# Fitting a helical minibinder to a bacterial TIR domain

This site asks a binder to cover aromatic and aliphatic side chains while also satisfying the histidines, charged groups and exposed backbone among them. Burying nonpolar surface is generally favorable, but burying a polar group without a partner carries a cost. The target is a TIR domain-containing protein from Enterobacteriaceae, possibly just one domain of it, and the binder has 70 residues. All structures here are generated by a model, and all effects on binding are predicted from them, not measured.

Target sequence: MARDLNIFISHSWGSHDELLRLRNLLNARPYFRAEFSEVSKDIPINSVNADYIKRVLGEKIRNSNVLLAIAGIYASHSTWMEWEMDTAIRHGVPVIGVIPHGASRVSQVVANRSVEQVRWSTESIVDAIRRRAK

Starting binder: SREEEKQRELERIKEQMDRIYQIMAVLWLQLEVAEKEGDEEEAERLNAMLRVLSRRFEEKGKEYERVLAQ

Folding the sequences together gives this model.
């Protein structure tokens, strides 16, 4: 029986529209569920703190079959992205590094944590998810 | 020292990046709710904010690399 593949997208890339396009292309495929966490829209941005965000993202990552880390050379400097990847590793969730469009490689932080690195191509990303998702 | 000043600047940039990421994480969560509820006006507003913040985040990452290379 086919199963849903929950995909957590971790990114530090400035091309928001490209990220939306990837998420939508993944979700157009059967059994692919590429989402961030669901939270009530009534929570104001300034009432949320890092501990709350970590609880929400941590639950989402723990329940994911794979984490996509979309980060070029500049992304390694965010403690959030490191925390997300380290959280995935703690819970046995494989990390796939994705080279952002226009970049030549993933950052070293991603390379050190990922089980595979792929170029910015929908089919390459899909194939890696199918190979690695827990 | 010069190295100590460099490290303080790197930490300042990292703190700025972490604050931007935290805001983006909240906006992503709100965007998913707006999309599920079919609230197209709210989704457009959230996407506009995310475009600006994602560019700022990347610009800060580039700034970090420039300082690191000094």
């Amino acid at each position: 029986m086919a199963r849903d593949l929950n995909i957590f997208i971790s990114h530090s890339w400035g091309s928001h529209d490209e990220l939306l396009r990837l998420r939508n292309l993944l979700n157009a495929r059967p059994y692919f569920r590429a989402e961030f966490s669901e939270v009530s829209k009534d929570i104001p941005i300034n009432s949320v703190n890092a501990d709350y965000i970590k609880r929400v993202l941590g639950e989402k990552i723990r329940n994911s079959n794979v984490l996509l880390a979309i980060a070029g050379i500049y992304a390694s400097h965010s403690t959030w992205m490191e925390w997300e990847m380290d959280t995935a590793i703690r819970h046995g969730v494989p990390v796939i590094g994705v080279i952002p469009h226009g970049a030549s490689r993933v950052s070293q932080v991603v390379a050190n944590r990922s089980v595979e690195q792929v170029r910015w191509s929908t089919e390459s990303i899909v194939d890696a998810i199918r190979r690695r998702a827990k | 020292s010069r190295e100590e000043e460099k490290q303080r600047e790197l930490e300042r940039i990292k703190e700025q990046m972490d604050r931007i990421y935290q805001i983006m994480a909240v906006l992503w969560l709100q965007l998913e709710v707006a999309e599920k509820e079919g609230d197209e006006e709210e989704a457009e507003r959230l996407n506009a904010m995310l475009r600006v913040l994602s560019r700022r985040f990347e610009e800060k990452g580039k700034e970090y690399e420039r300082v690191l290379a000094q």

The binder meets the target with two helices. Helix 1 runs from target His77 and Trp80 toward Phe36 and Arg23, while helix 2 lies along target His16, Gly14 and Tyr74. Each trial mutates the template, meaning the best design so far, and is compared with it.

## Trial 1: Glu58Lys

Binder Glu58, in helix 2, rests against target Gly14 and hydrogen-bonds to its backbone. Reversing the charge is predicted to be tolerated, with no clear gain, so the template stays. Lys58 still touches Gly14 but lacks the hydrogen bond, which suggests that neither this bond nor the negative charge contributes much.

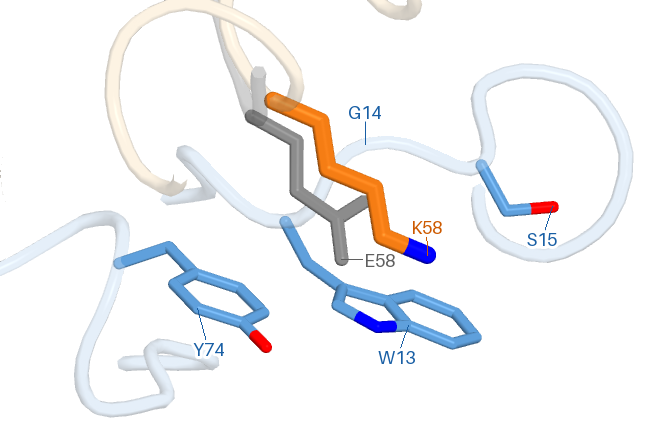
Glu58Lys near target Trp13, Gly14 and Tyr74, with the old side chain in gray, the new one in orange and target residues in blue. Each close-up shows one of several predicted models, with close polar atoms joined by dashes; the text goes by what most predictions agree on, which may be fewer bonds.

## Trial 2: Trp28Tyr + Ser54Ile + Gly61Trp

Binder Trp28, in helix 1, hydrogen-bonds to target His11 and also contacts His16, Leu20 and Phe36. In helix 2, Ser54 bonds to the backbone of target Gly14, and Gly61 grazes target Tyr74 and His77.

The variant ranks far lower and is dropped. It has no reliably modelled pose, so its contacts are unknown. A smaller ring at 28, a lost hydroxyl at 54 or added bulk at 61 could each be responsible.

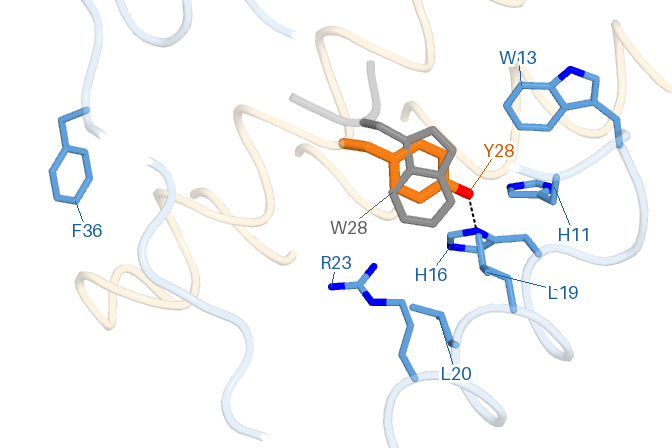
Trp28Tyr among target His11, His16, Leu20 and Phe36.

## Trial 3: Leu29Pro

Binder Leu29, in helix 1, lies against target Ser37, Val39 and Val56. Proline here is predicted to be severely damaging, and leucine stays. The variant cannot be placed on the target with confidence. Proline lacks the backbone NH that a helix needs, so it may distort helix 1 as well as remove leucine's packing.

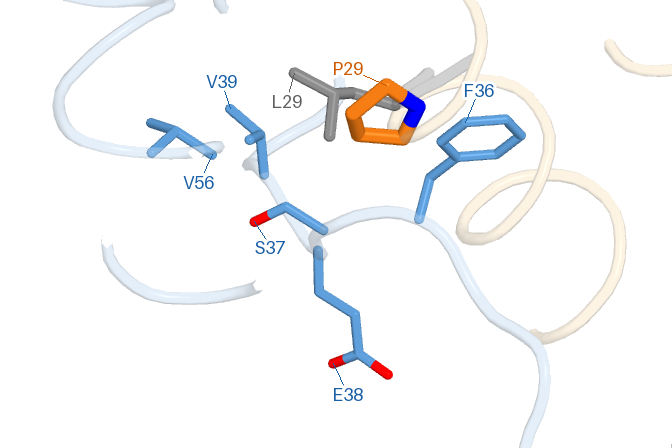
Leu29Pro, overlaid on the template's pose, near target Ser37, Val39 and Val56.

## Trial 4: Tyr21Phe + Val26Leu + Glu58Met

In helix 1, binder Tyr21 touches target Trp80 and hydrogen-bonds to Glu84, while binder Val26 meets target Ile45, Val48 and Ile53. Binder Glu58 bonds to the backbone of target Gly14.

Together the mutations are predicted to boost binding, and the variant becomes the template. Phe21 sits among target His11, Ser12, Leu57, Trp80 and Glu84. Leu26 retains target Ile45 and Val48, and Met58 reaches beyond target Gly14 to Tyr74 and Ala75. Broader packing plausibly outweighs the lost hydrogen bonds, though no single mutation can be credited.

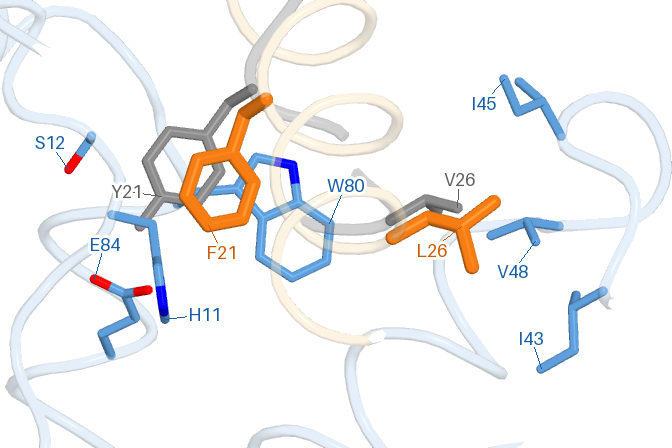
Tyr21Phe and Val26Leu with target His11, Ile45, Val48, Trp80 and Glu84.

## Trial 5: Tyr64Asn

Binder Tyr64, late in helix 2, leans on target His77. The asparagine variant is expected to be a weaker binder and is not kept. Asn64 still touches His77 and adds a hydrogen bond to it, while binder Phe21 loses contact with target Glu84. The new bond probably cannot repay the loss of a broad aromatic surface.

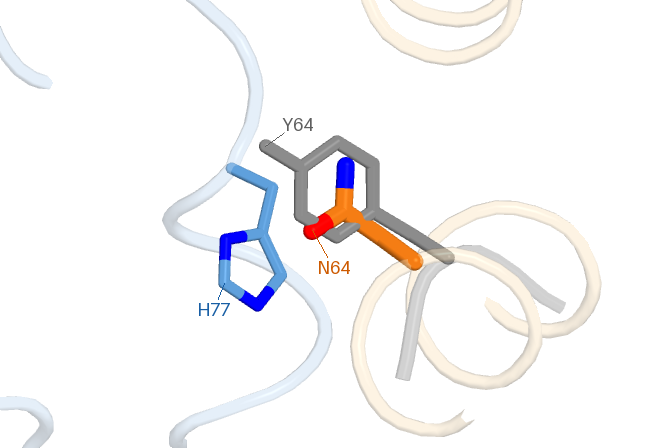
Tyr64Asn beside target His77.

## Trial 6: Asp18Val + Phe21Asp + Ser54Thr

Binder Asp18, in helix 1, hydrogen-bonds to target Ser78, Thr79 and Trp80. Binder Phe21 occupies the pocket by target Leu57 and Trp80, and binder Ser54 bonds to the backbone of target Gly14.

This combination is predicted to diminish binding sharply, leaving the template unchanged. No dependable pose emerges. Valine cannot make side-chain hydrogen bonds, and Asp21 would bring a negative charge into a largely nonpolar pocket beside target Glu84. Either could account for the loss.

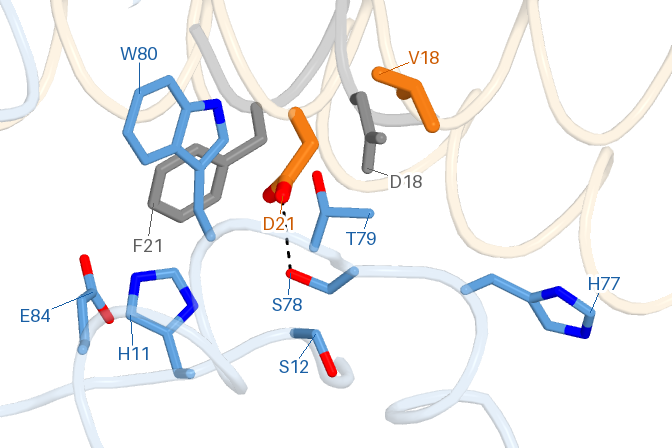
Phe21Asp and Asp18Val near target Ser78, Thr79, Trp80 and Glu84.

## Trial 7: Gln22Glu

Binder Gln22, in helix 1, contacts target Ala50 and Trp80. Glutamate is predicted to be advantageous and enters the template. Glu22 touches target Ile53 and Trp80 and hydrogen-bonds to the latter, while binder Asp18 loses its backbone hydrogen bond with Trp80. The gain may come from the new bond or from the contact with Ile53.

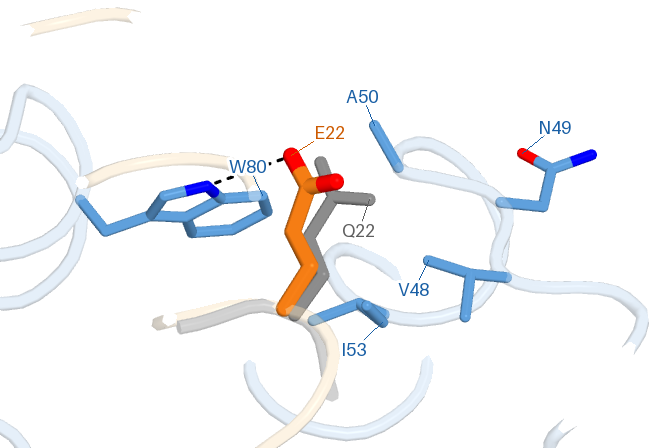
Gln22Glu with target Ala50, Ile53 and Trp80.

## Trial 8: Asp18Glu + Leu29Tyr + Glu65Thr

Binder Asp18 bonds to target Ser78 and Thr79, and binder Leu29 touches target Val39 and Val56. In helix 2, Glu65 lies along target Ile73 and Tyr74 and hydrogen-bonds to His77.

The variant is expected to be a much weaker binder and is set aside. Its placement is too uncertain to show why. A longer acid at 18 might misalign the hydrogen bonds, tyrosine might crowd position 29, and threonine might fall short of target His77.

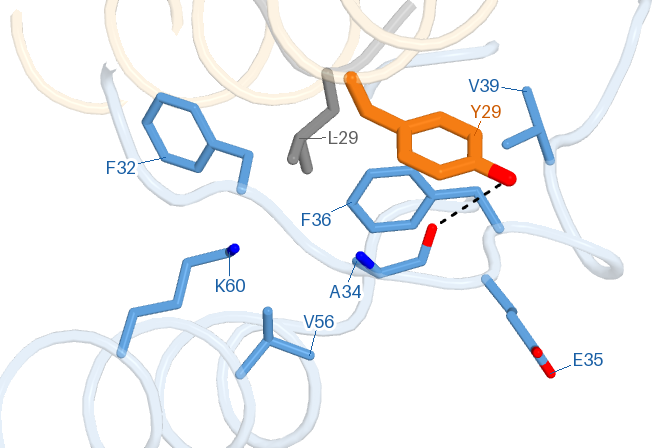
Leu29Tyr near target Phe36, Val39, Val56 and Lys60.

## Trial 9: Leu29Arg + Glu32Arg + Gly61Gln

Binder Leu29 meets target Val39 and Val56. One turn along helix 1, Glu32 touches target Phe36 and bonds to its backbone. Binder Gly61 only skims target Tyr74 and His77.

These mutations are predicted to be highly damaging, and none is retained. No trustworthy pose is found. Arginine at 29 would put charge against nonpolar side chains, and at 32 it could repel target Arg23, but the effects cannot be separated.

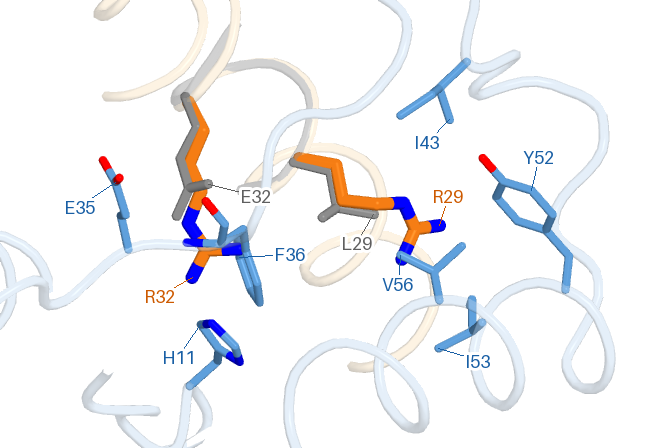
Glu32Arg and Leu29Arg, overlaid on the template's pose, with target Glu35, Phe36, Ile53 and Val56.

## Trial 10: Lys14Gln + Glu22Met + Ala25Val

All three positions lie in binder helix 1. Lys14 touches target His77 and Thr79, Glu22 contacts target Ile53 and bonds to Trp80, and Ala25 scarcely reaches target Ile53 and Leu57.

The variant ranks higher and becomes the template. Gln14 hydrogen-bonds to the backbone of target His77, Met22 covers target Ala50, Ile53 and Trp80, and Val25 settles against target Ile53 and Leu57. Binder Asp18 regains its backbone bond with target Trp80. A salt bridge forms between binder Glu32 and target Arg23, while one between binder Lys36 and target Glu38 disappears. Fuller nonpolar packing is a likely contributor, although the gain belongs to the set as a whole.

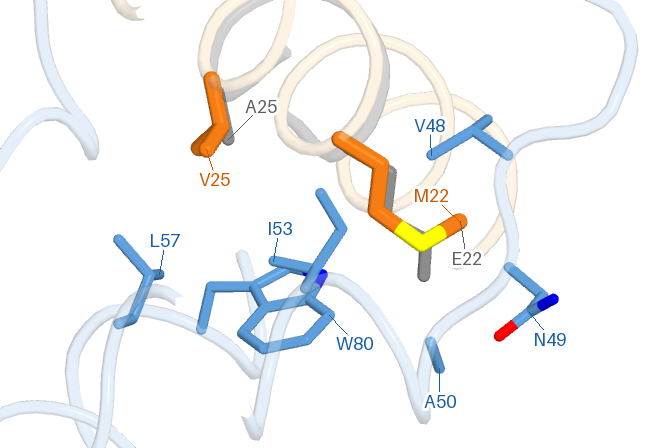
Glu22Met and Ala25Val with target Ala50, Ile53, Leu57 and Trp80.

## Trial 11: Leu26Phe + Met49Val + Lys62Gln

Binder Leu26 now contacts target Val48, Tyr52 and Ile53. In helix 2, Met49 makes no consistent contact, and Lys62 rests on target Tyr74.

The variant ranks about level with the template, which stays. Phe26 touches target Ile45 and Val48, Val49 remains off the interface, and Gln62 still meets target Tyr74. These positions appear accommodating, though opposing effects could cancel.

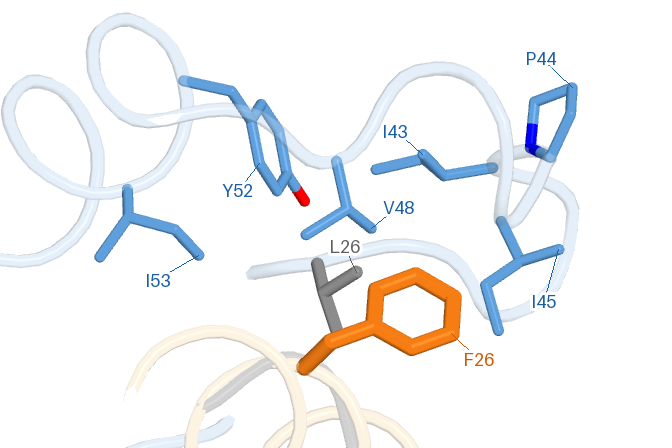
Leu26Phe among target Ile45, Val48, Tyr52 and Ile53.

## Trial 12: Lys62Glu

Binder Lys62 lies against the target at Tyr74. The charge reversal is predicted to be tolerated without clear benefit, so lysine remains. Glu62 keeps the same contact. Since lysine, glutamine and glutamate all make it, the charge at the tip probably matters little.

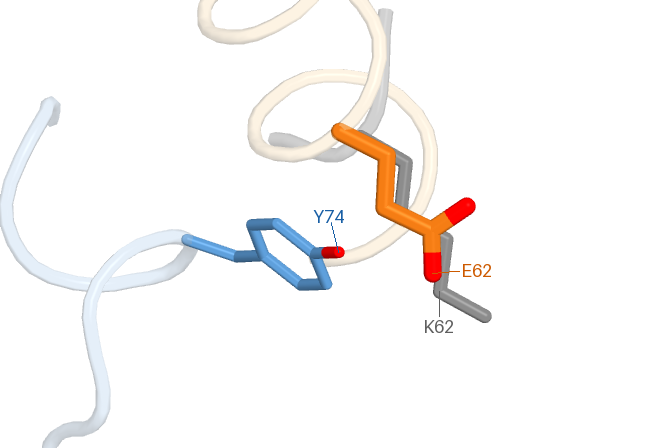
Lys62Glu beside target Tyr74.

## Trial 13: Ile23Val + Leu50Tyr + Arg51Pro

Binder Ile23, in helix 1, brushes target Ile45. In helix 2, Leu50 and Arg51 both touch target His16, and Arg51 forms a salt bridge with target Asp17.

The set is predicted to diminish binding greatly and is discarded. Tyr50 still meets target His16, but Val23 and Pro51 make no lasting contact. Binder Glu32 loses its bridge to target Arg23, although binder Glu37 gains one to target Lys41. Proline is a natural suspect because it removes a charge pair and may disrupt helix 2, but it is not tested alone here.

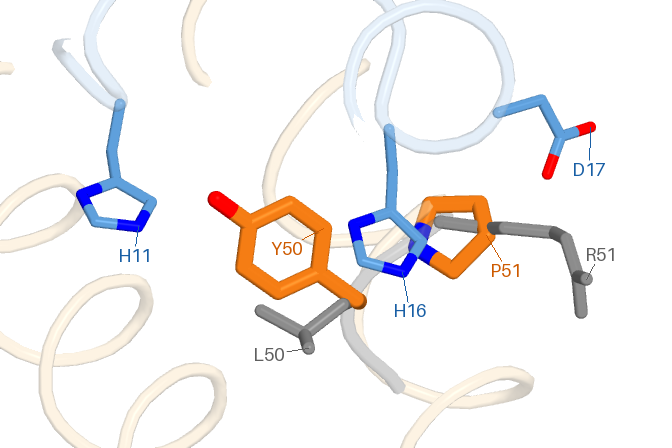
Arg51Pro and Leu50Tyr near target His11, His16 and Asp17.

## Trial 14: Val33Trp + Met58Tyr + Glu65Tyr

Binder Val33, in helix 1, has only marginal contact with target Val39. Binder Met58 spans target Trp13, Gly14, Tyr74 and Ala75, while binder Glu65 touches target Ile73 and Tyr74 and bonds to His77.

This variant ranks far lower, and the template stands. Trp33 gains contact with target Val39 and Lys41. However, Tyr58 loses target Trp13 and Ala75, and Tyr65 loses target Ile73 and the His77 hydrogen bond. Binder Met17 and Asp18 also give up interactions around target His77 and Ser78. The bulky rings may shift the binder away from this region.

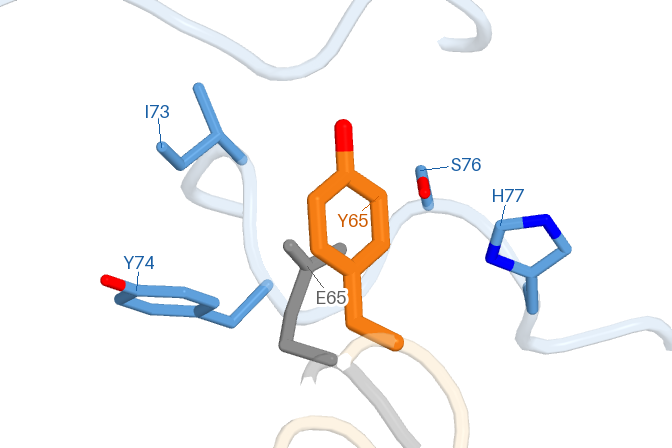
Glu65Tyr with target Ile73, Tyr74 and His77.

## Trial 15: Phe21Leu

Binder Phe21 is surrounded by target His11, Ser12, Leu57, Trp80 and Glu84. This single mutation is predicted to be strongly damaging, so phenylalanine stays. Leu21 reaches only Ser12 and Trp80, and binder Leu26 slips off target Tyr52 and Ile53. Hydrophobicity alone seems insufficient, as the pocket apparently needs the ring's size and flat shape.

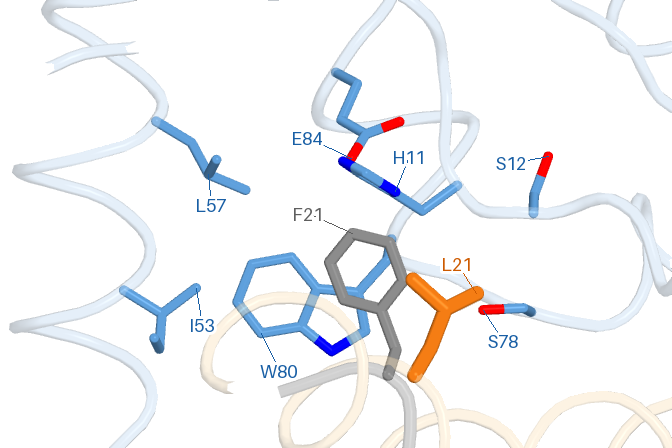
Phe21Leu among target His11, Ser12, Leu57, Trp80 and Glu84.

## Trial 16: Glu32Asp

Binder Glu32 forms a salt bridge with target Arg23, touches target Glu35 and Phe36, and bonds to the Phe36 backbone. The aspartate variant is expected to be a weaker binder and is not adopted. Asp32 touches only target Ser37, and binder Trp28 loses contact with target Arg23, while new contacts appear at target Lys41. With the charge unchanged, the likely cause is the shorter reach.

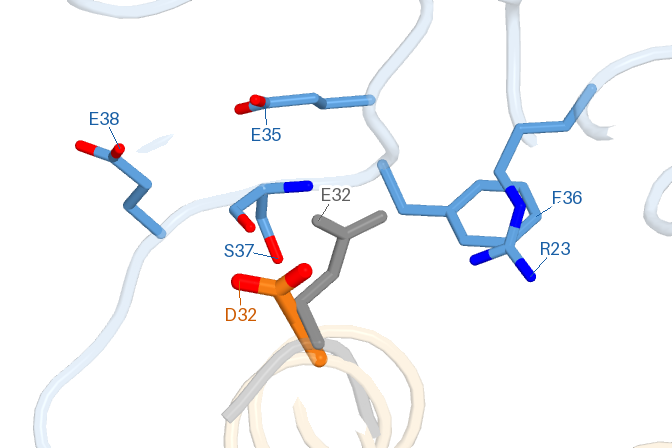
Glu32Asp near target Arg23, Glu35, Phe36 and Ser37.

## The resulting design

The best design is the template from trial 10, which carries Lys14Gln + Tyr21Phe + Gln22Met + Ala25Val + Val26Leu + Glu58Met relative to the start. It ranks far higher than the starting binder, and its interface is modelled with confidence.

Final binder: SREEEKQRELERIQEQMDRIFMIMVLLWLQLEVAEKEGDEEEAERLNAMLRVLSRRFMEKGKEYERVLAQ

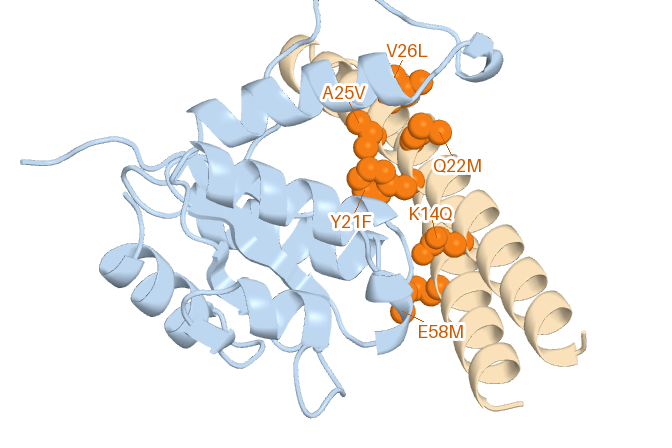
The whole final complex, with the target in pale blue, the binder in pale orange and the side chains that differ from the start as orange spheres.

## What this target wants from a binder

The predictions favor a closely fitted nonpolar core on binder helix 1. The clearest case is Phe21, whose ring lies against target Leu57 and Trp80 and is poorly replaced by leucine. Binder Met22, Val25 and Leu26 extend this core around target Ile53, and Met58 on helix 2 covers target Trp13 and Ala75. These four are supported only as parts of combinations.

Around the core, the predictions favor side chains with the reach and shape to meet specific partners. Single mutations support glutamate over aspartate at binder position 32, facing target Arg23 and the Phe36 backbone, and tyrosine over asparagine at 64, facing target His77. The binder's hydrogen-bonding Asp18, Ser54 and Glu65, its salt-bridging Arg51 and its broadly packed Trp28 also look worth keeping, though none is tested alone. Binder position 62 accepts either charge, and 26 and 49 appear to allow other nonpolar residues.

The predictions argue against proline in either helix, charge in the nonpolar core and several bulky aromatics added at once. They also favor leaving binder Leu29 in place, since every variant that replaces it ranks far lower.